Client: My target is a HAD domain-containing protein from Xanthocytophaga, possibly just one domain of it. The site spans helices and loops, and my binder is a nanobody.

Target: MINKPENTSVRPWHILLDIDGVFITTPIWKPDMLHEDGYSDFCQDCVQNFNELVQQIDARIIVTSSRRYTKTKEELALIFQNRGIFTPIGALLPIYENVNNRKEELTLFILQNMYEKYLIIDDDLSLHELEPAIKQNCIITTYSKGFNKEALVAAQLLISG

Starting design: QVQLQESGGGLVQAGGSLRLSCAASGRTFGIFAMGWFRQAPGKEREFVAAVRWHSGNTYYADSVKGRFTISRDNAKNTVFLQMNSLKPEDTAVYYCAGRDFGLFSSNLDESFYWGKGTQVTVSS

Predicted complex (target, then binder):
């Protein structure tokens, strides 16, 4: 008799995660602070807040950052790990032809993937224009503050509700 | 390598308007941001305005807020700076700047591709 593994599926939270304005709060017109691995460093308070959030849930990261244009999923995972983020990266947001704003990218992606549980963390102001059903899953950060304590509290309320 | 081509500079009276444009060409892995810096004689180059390329989020120096508007045409890899209510202190060489995802550096000049600059002169 062959025992099958039990099909116990806890649907993970999919966190659609930007980097600039979430972990990097240096103004875009100034040089990055660099981590010892040679890549842009992250705000440690923002990393700590993100790790506090994800310890409450089973999470997979979907990287939405434009930094995905020059880095593979594996390279981004190492960059995150070097900065203390060990939550697995499950995917990178696709690059959609002729799409020129984050609202449209996210709308297309969410409609195509039908995730049961997801959260969007991004500073992009176009997210205020999302359809209400998607917008209710957004934590819209302020670029200069990133994923600060206020954003963490908002995200914790969202995953509880 | 990305090449930046500015246009639209010139001489204008105080209170007037100019529109600068900058087109990016060449191969890139992806534009992170484009924007404008300016440098007046005897002064350091200073930030004017920028747009994050995919998000469309815009940023302005305090000295130009409410007077200047940055915009973009993603299909043409072109950024525009609409400059209204110009003042003599806006006189400078305006440099287009573009940031590729491969240009993350602790040095400002190495963090951007730079255009050759276009002169804007505002007379009183």
């Amino acid at each position: 008799m062959i025992n099958k593994p039990e099909n116990t599926s806890v649907r993970p939270w999919h966190i659609l995660l930007d980097i600039d304005g979430v972990f990097i709060t240096t103004p875009i017109w100034k040089p990055d602070m660099l981590h010892e691995d040679g890549y842009s460093d992250f705000c440690q308070d923002c990393v700590q807040n993100f790790n506090e959030l994800v310890q409450q849930i089973d999470a997979r990261i979907i990287v939405t950052s434009s930094r995905r244009y020059t880095k593979t999923k594996e390279e981004l995972a190492l960059i995150f790990q070097n900065r203390g983020i060990f939550t697995p990266i499950g995917a990178l947001l696709p690059i959609y032809e002729n799409v020129n704003n984050r609202k449209e990218e996210l709308t297309l992606f969410i409609l195509q993937n039908m995730y049961e549980k997801y959260l969007i963390i991004d500073d992009d102001l176009s997210l205020h224009e999302l359809e209400p059903a998607i917008k209710q899953n957004c934590i819209i950060t302020t670029y200069s503050k990133g994923f600060n304590k206020e954003a963490l509290v908002a995200a914790q309320l969202l995953i509880s509700g | 390598q990305v090449q930046l081509q500015e246009s639209g500079g010139g001489l204008v009276q105080a209170g007037g308007s100019l529109r600068l444009s900058c087109a990016a060409s060449g191969r890139t892995f992806g534009i992170f941001a484009m924007g404008w810096f300016r440098q007046a004689p005897g002064k350091e180059r200073e930030f004017v305005a920028a747009v994050r390329w995919h998000s469309g989020n815009t940023y302005y120096a305090d000295s130009v807020k409410g007077r200047f508007t940055i915009s973009r045409d993603n299909a043409k890899n072109t950024v525009f700076l609409q400059m209204n209510s110009l003042k003599p202190e806006d006189t400078a060489v305006y440099y287009c700047a573009g940031r590729d995802f491969g240009l993350f550096s602790s040095n400002l000049d190495e963090s951007f591709y730079w255009g050759k600059g276009t002169q804007v002169t505002v007379s009183s």

Consultant: All structures and binding effects here come from prediction, not measurement. Numbering runs sequentially along each chain rather than by an antibody scheme.

Client: In the binder's CDR2, N57 hydrogen-bonds to target D123 and L125, while Y59 rests on target I28, W29 and Y143. What does N57M+Y59I do to predicted binding?

Consultant: Decline. No reliable pose emerges, so the new contacts are unknown. Losing both a polar side chain and an aromatic ring may be too much. The starting design stays.

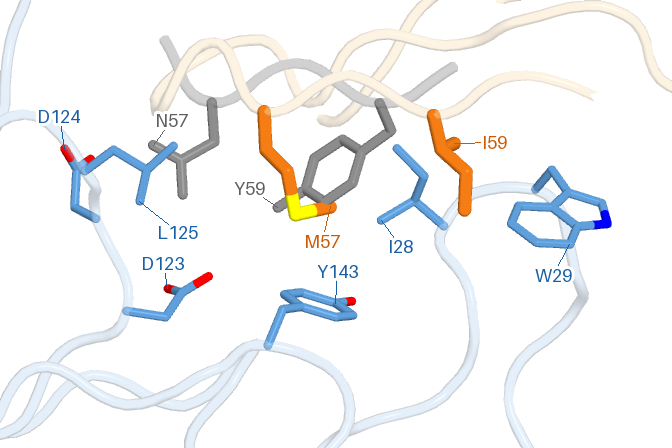
N57M+Y59I near target I28, W29, D123 and L125, with old side chains gray, new ones orange and target residues blue. Each close-up shows one of several predicted models, with close polar atoms joined by dashes; the text counts only contacts that most of the models share.

Client: Binder A33 grazes target I28, and F104 in CDR3 lies against target D32 and R67. Does A33L+F104Q weaken or strengthen binding?

Consultant: It is predicted to strengthen it. L33 packs against target I28, while Q104 meets target Y39 and hydrogen-bonds to S40. Better filling or a better polar match could explain it, despite some contacts lost elsewhere. This becomes the best design so far.

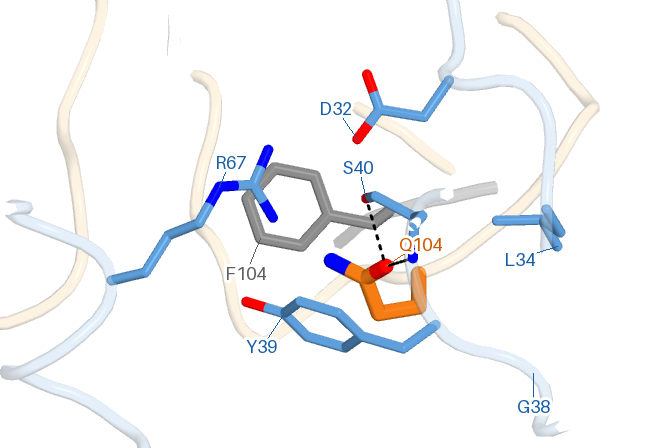
F104Q with target D32, Y39, S40 and R67.

Client: Binder F29 now touches target Y69 and I95, and N57 bonds to the target's L125 backbone. Does F29I+N57F strengthen binding?

Consultant: No, predicted binding stays about the same. I29 keeps target Y69 and F57 rests on L125, so that hydrogen bond seems dispensable. Neither substitution is kept.

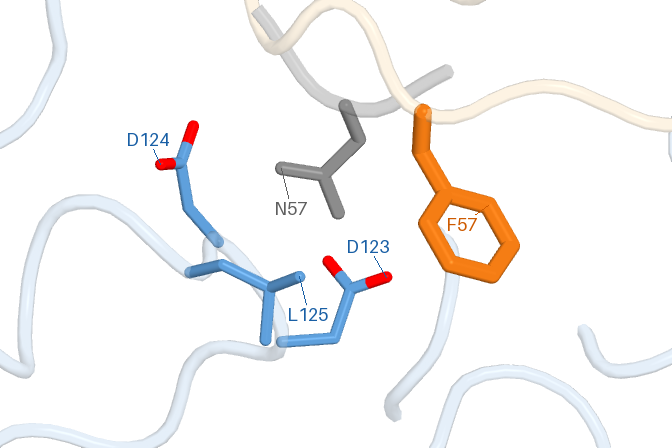
N57F beside target D123, D124 and L125.

Client: In CDR3, R99 bonds to the target's I28 and K30 backbone and forms a salt bridge with D32. Binder F101 contacts target S66 and R67. Which way, if any, would R99E+F101T move binding?

Consultant: Sharply downward in the prediction, with no dependable pose. Glutamate probably repels target D32 and cannot donate arginine's hydrogen bonds, though losing the ring may contribute.

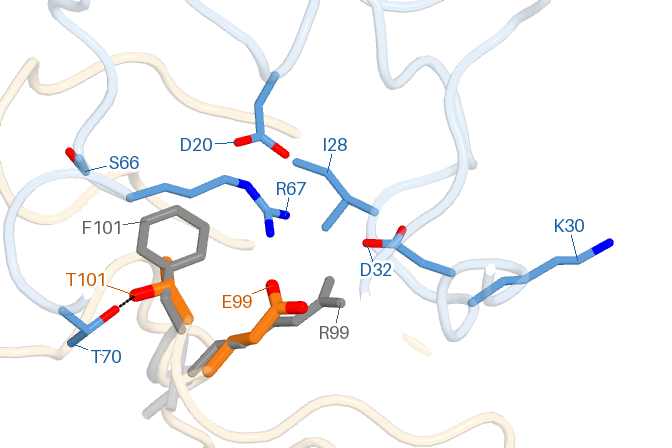
R99E+F101T near target I28, K30, D32, S66 and R67.

Client: Binder R52 pairs with target D18 and D123 and touches I28; binder S106 skims target P31, D32 and L34. A verdict on R52D+S106R?

Consultant: Decline, as modelled. D52 only brushes target S66, and R106 reaches L34. The likely cost is trading salt bridges for a negative charge among aspartates, though R106 may share the blame.

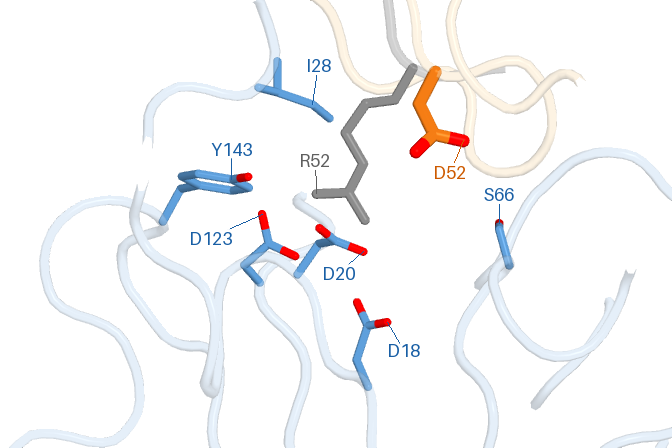
R52D with target D18, S66 and D123.

Client: Binder R99 holds the target's I28–D32 loop, and F101 sits on target S66 and R67. Does R99K+F101R weaken or strengthen binding?

Consultant: Neither; the prediction is steady. K99 reproduces the backbone bonds and salt bridge, suggesting another positive donor can serve. R101 lies on target S66 and T70. The best design so far is unchanged.

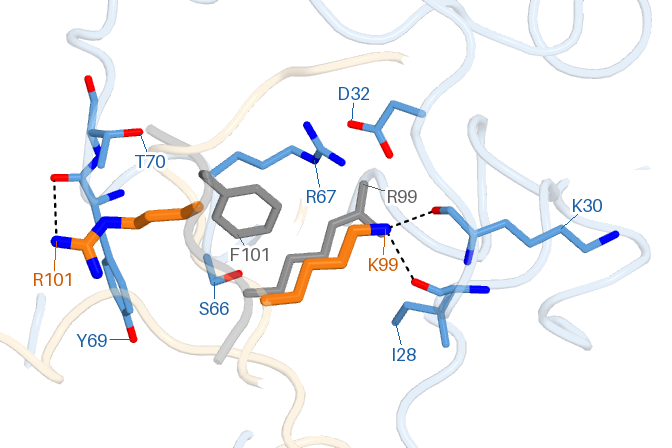
R99K+F101R with target I28, K30, D32, S66 and T70.

Client: Binder Y59 covers target I28 and W29, and S106 is marginal beside target P31. Does Y59L+S106N strengthen binding?

Consultant: No, expect about the same. L59 retains target W29 and N106 stays peripheral. Leucine apparently supplies enough nonpolar surface, so the ring is not essential. Neither is adopted.

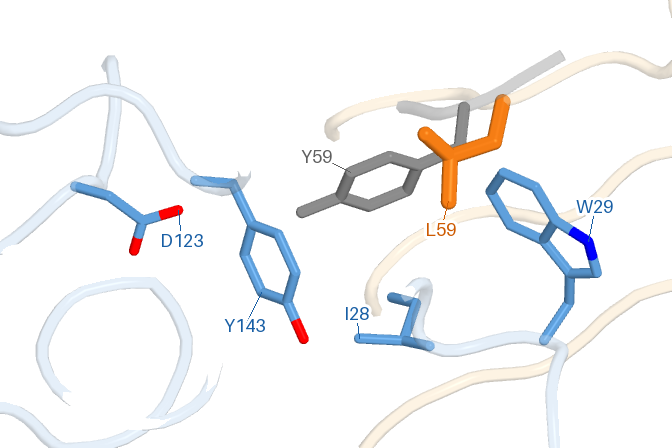
Y59L beside target I28 and W29.

Client: Binder R52 bridges to target D18 and D123, and Q104 engages target Y39 and S40. In what direction would R52H+Q104K move binding?

Consultant: Far downward, by prediction, and no credible pose remains. Histidine is shorter and mostly neutral, so it probably cannot replace those salt bridges. Lysine may also suit the target's S40 region poorly.

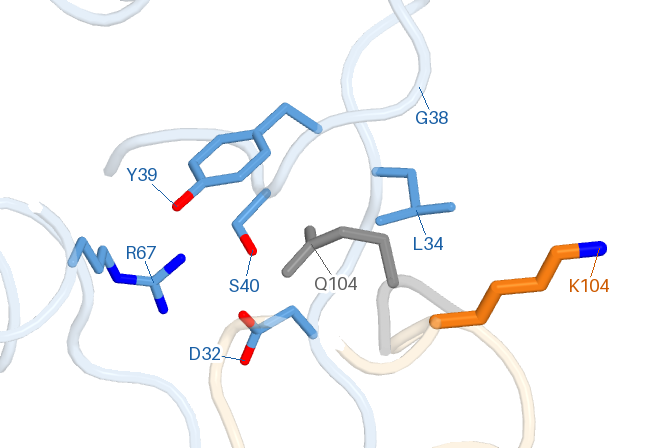
Q104K near target D32, Y39, S40 and R67.

Client: Binder N57 bonds to the target's L125 backbone, and S106 lightly meets target P31, D32 and L34. How would you sum up N57H+S106F?

Consultant: A large predicted decline. H57 touches target L125 without the bond, F106 presses on L34, and binder Q104 loses its bond to the target's S40 backbone. Since an earlier variant tolerates F57, bulk at 106 is my suspect, though it is not isolated.

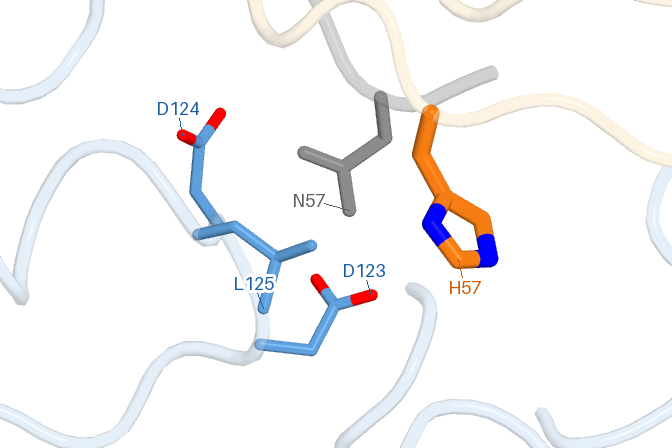
N57H beside target D123, D124 and L125.

Client: G30 in CDR1 hardly reaches target Y69 and T70, while binder H54 hydrogen-bonds to Y69. Does G30L+H54R weaken or strengthen binding?

Consultant: It strengthens it in the model. L30 packs against target Y69 and T70. R54 keeps the Y69 bond, touches target N100 and forms a salt bridge with E105. Added surface and charge pairing could both help. Both substitutions carry forward.

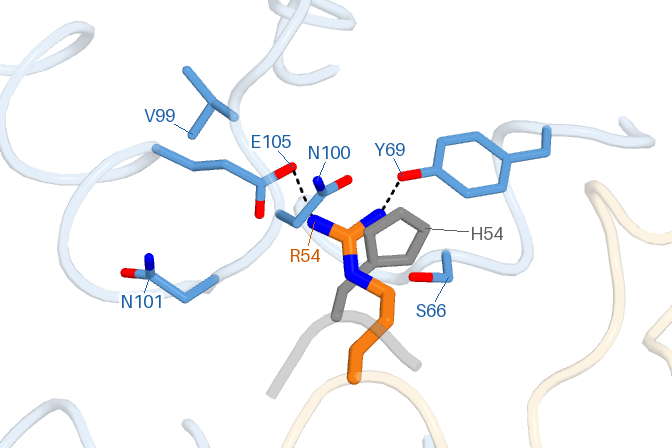
H54R with target Y69, N100 and E105.

Client: Binder L33 lies on target I28 and W29, and S106 still only skims target L34 and its neighbours. Does L33A+S106T strengthen binding?

Consultant: No, computed binding is about level. A33 largely lets go, but T106 meets target L34, and binder F37 and A50 pick up target W29 and I28, perhaps compensating. L33 and S106 remain.

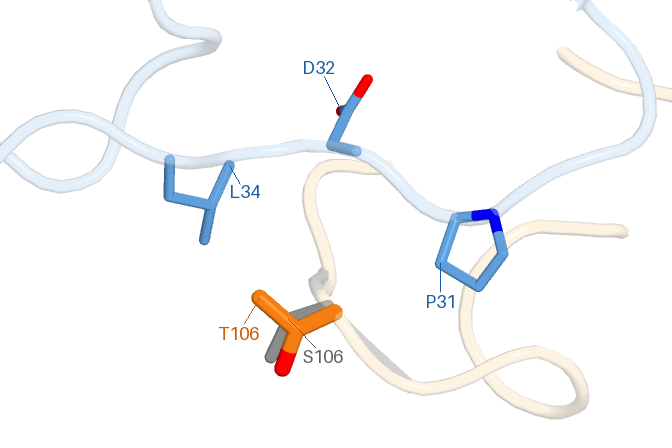
S106T beside target P31, D32 and L34.

Client: Binder Y59 packs against target I28 and W29, and R99 grips the same loop, including D32. Which way would Y59T+R99W move binding?

Consultant: Steeply downward, with no trustworthy pose predicted. Tryptophan removes the positive charge and threonine offers less nonpolar surface, so two holds on one loop probably weaken together.

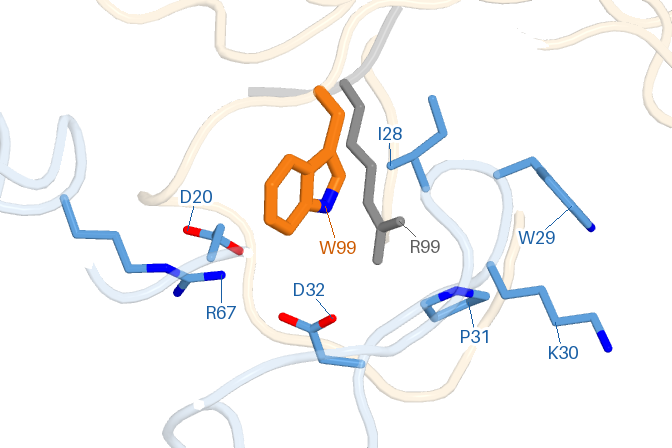
R99W near target I28, K30 and D32.

Client: Binder F29 now just brushes target Y69, and L108 rests on target P31. A verdict on F29G+L108F?

Consultant: Decline, the prediction says. G29 makes no lasting contact, F108 only grazes target W29 and P31, and binder S105 loses its backbone bond to target D32. The ring may fit poorly, or glycine may loosen CDR1.

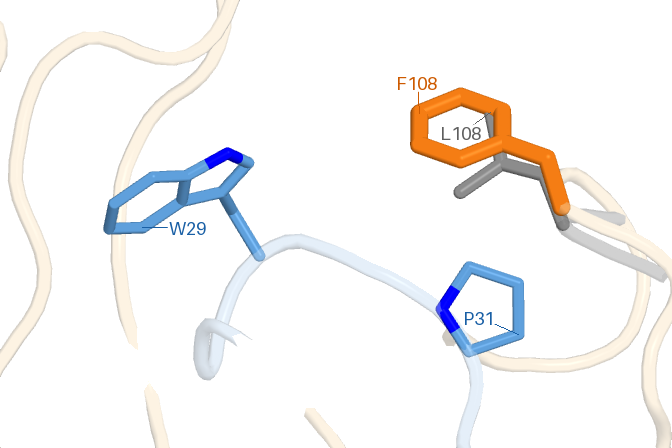
L108F beside target W29 and P31.

Client: Binder N57 by now scarcely touches target L125, and F101 lies on target S66 and R67. Does N57D+F101Y weaken or strengthen binding?

Consultant: Predicted binding strengthens, making this the best design so far. D57 stays marginal and Y101 keeps the same partners, so the contacts don't explain the gain.

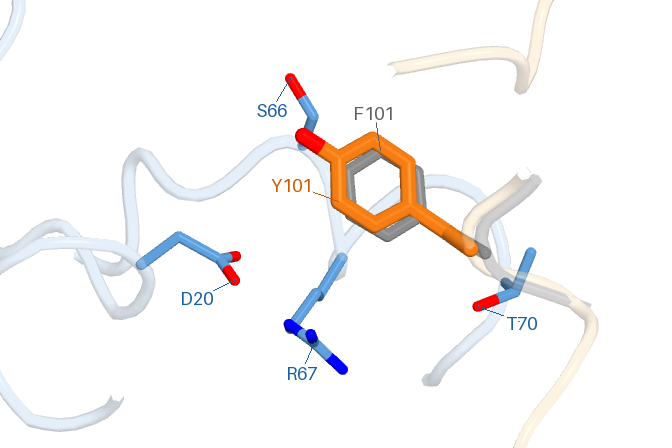
F101Y with target D20, S66, R67 and T70.

Client: Binder Y101 covers target S66 and R67, and S105 bonds backbone to backbone with target D32. Does Y101M+S105N strengthen binding?

Consultant: No, it is predicted to get much weaker. M101 keeps only target S66, and N105 loses the backbone bond. Losing R67 contact is also seen in the tolerated R101 variant, so a disturbed fit at 105 may matter.

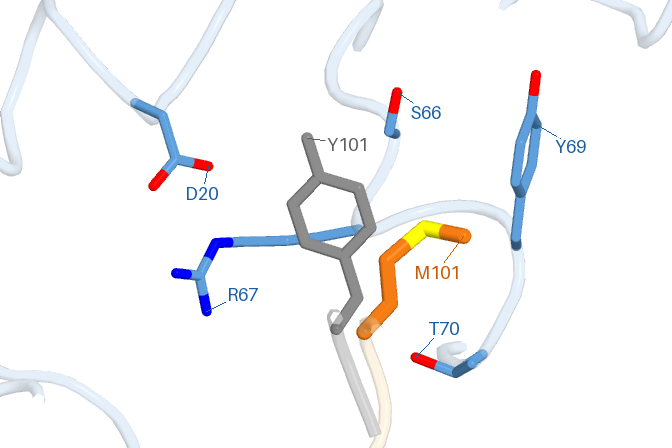
Y101M with target S66, R67 and T70.

Client: Binder R99 engages target I28, K30 and D32, while L103 only grazes D32. In what direction would R99K+L103R move binding?

Consultant: None; the prediction stays put. K99 keeps the backbone bonds without the salt bridge, and R103 finds no stable partner. Those hydrogen bonds may matter more than the ion pair. Neither substitution is kept.

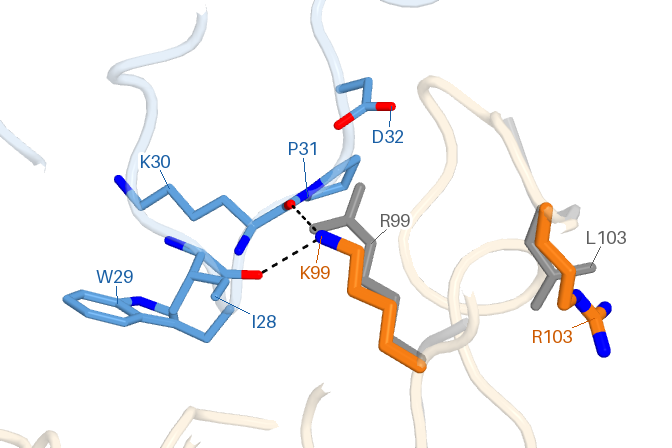
R99K+L103R near target I28, K30 and D32.

Client: Which design comes out best overall?

Consultant: The one carrying G30L+A33L+H54R+N57D+F101Y+F104Q. Its predicted binding is far better than the starting design's, and its interface is modelled with confidence.

Final design: QVQLQESGGGLVQAGGSLRLSCAASGRTFLIFLMGWFRQAPGKEREFVAAVRWRSGDTYYADSVKGRFTISRDNAKNTVFLQMNSLKPEDTAVYYCAGRDYGLQSSNLDESFYWGKGTQVTVSS

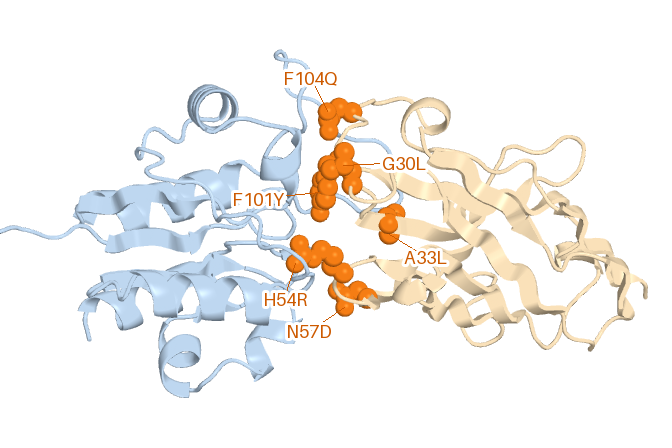
The final complex, with the target pale blue, the binder pale orange and side chains differing from the start as orange spheres.

Client: What does this target want from a binder?

Consultant: The predictions favor positive hydrogen-bond donors: arginine or lysine at binder 99 for the target's I28–D32 loop, R52 for target D123, and R54 for target Y69 and E105. They also favor nonpolar cover on target I28, W29 and P31, supplied by binder F32, L33, F47, Y59, L108 and F112, although alanine at 33 and leucine at 59 appear tolerated.

Binder L30 against target Y69 and T70, Y101 against S66 and R67, and Q104 against Y39 accompany predicted gains, and S105 holds the backbone bond to target D32. Because substitutions come in pairs, individual credit is uncertain. The predictions argue against removing the positive charge at binder 52 or 99, placing isoleucine or threonine at 59, or enlarging 105 and 108. At 106, they tolerate small polar residues and disfavor variants carrying bulky ones.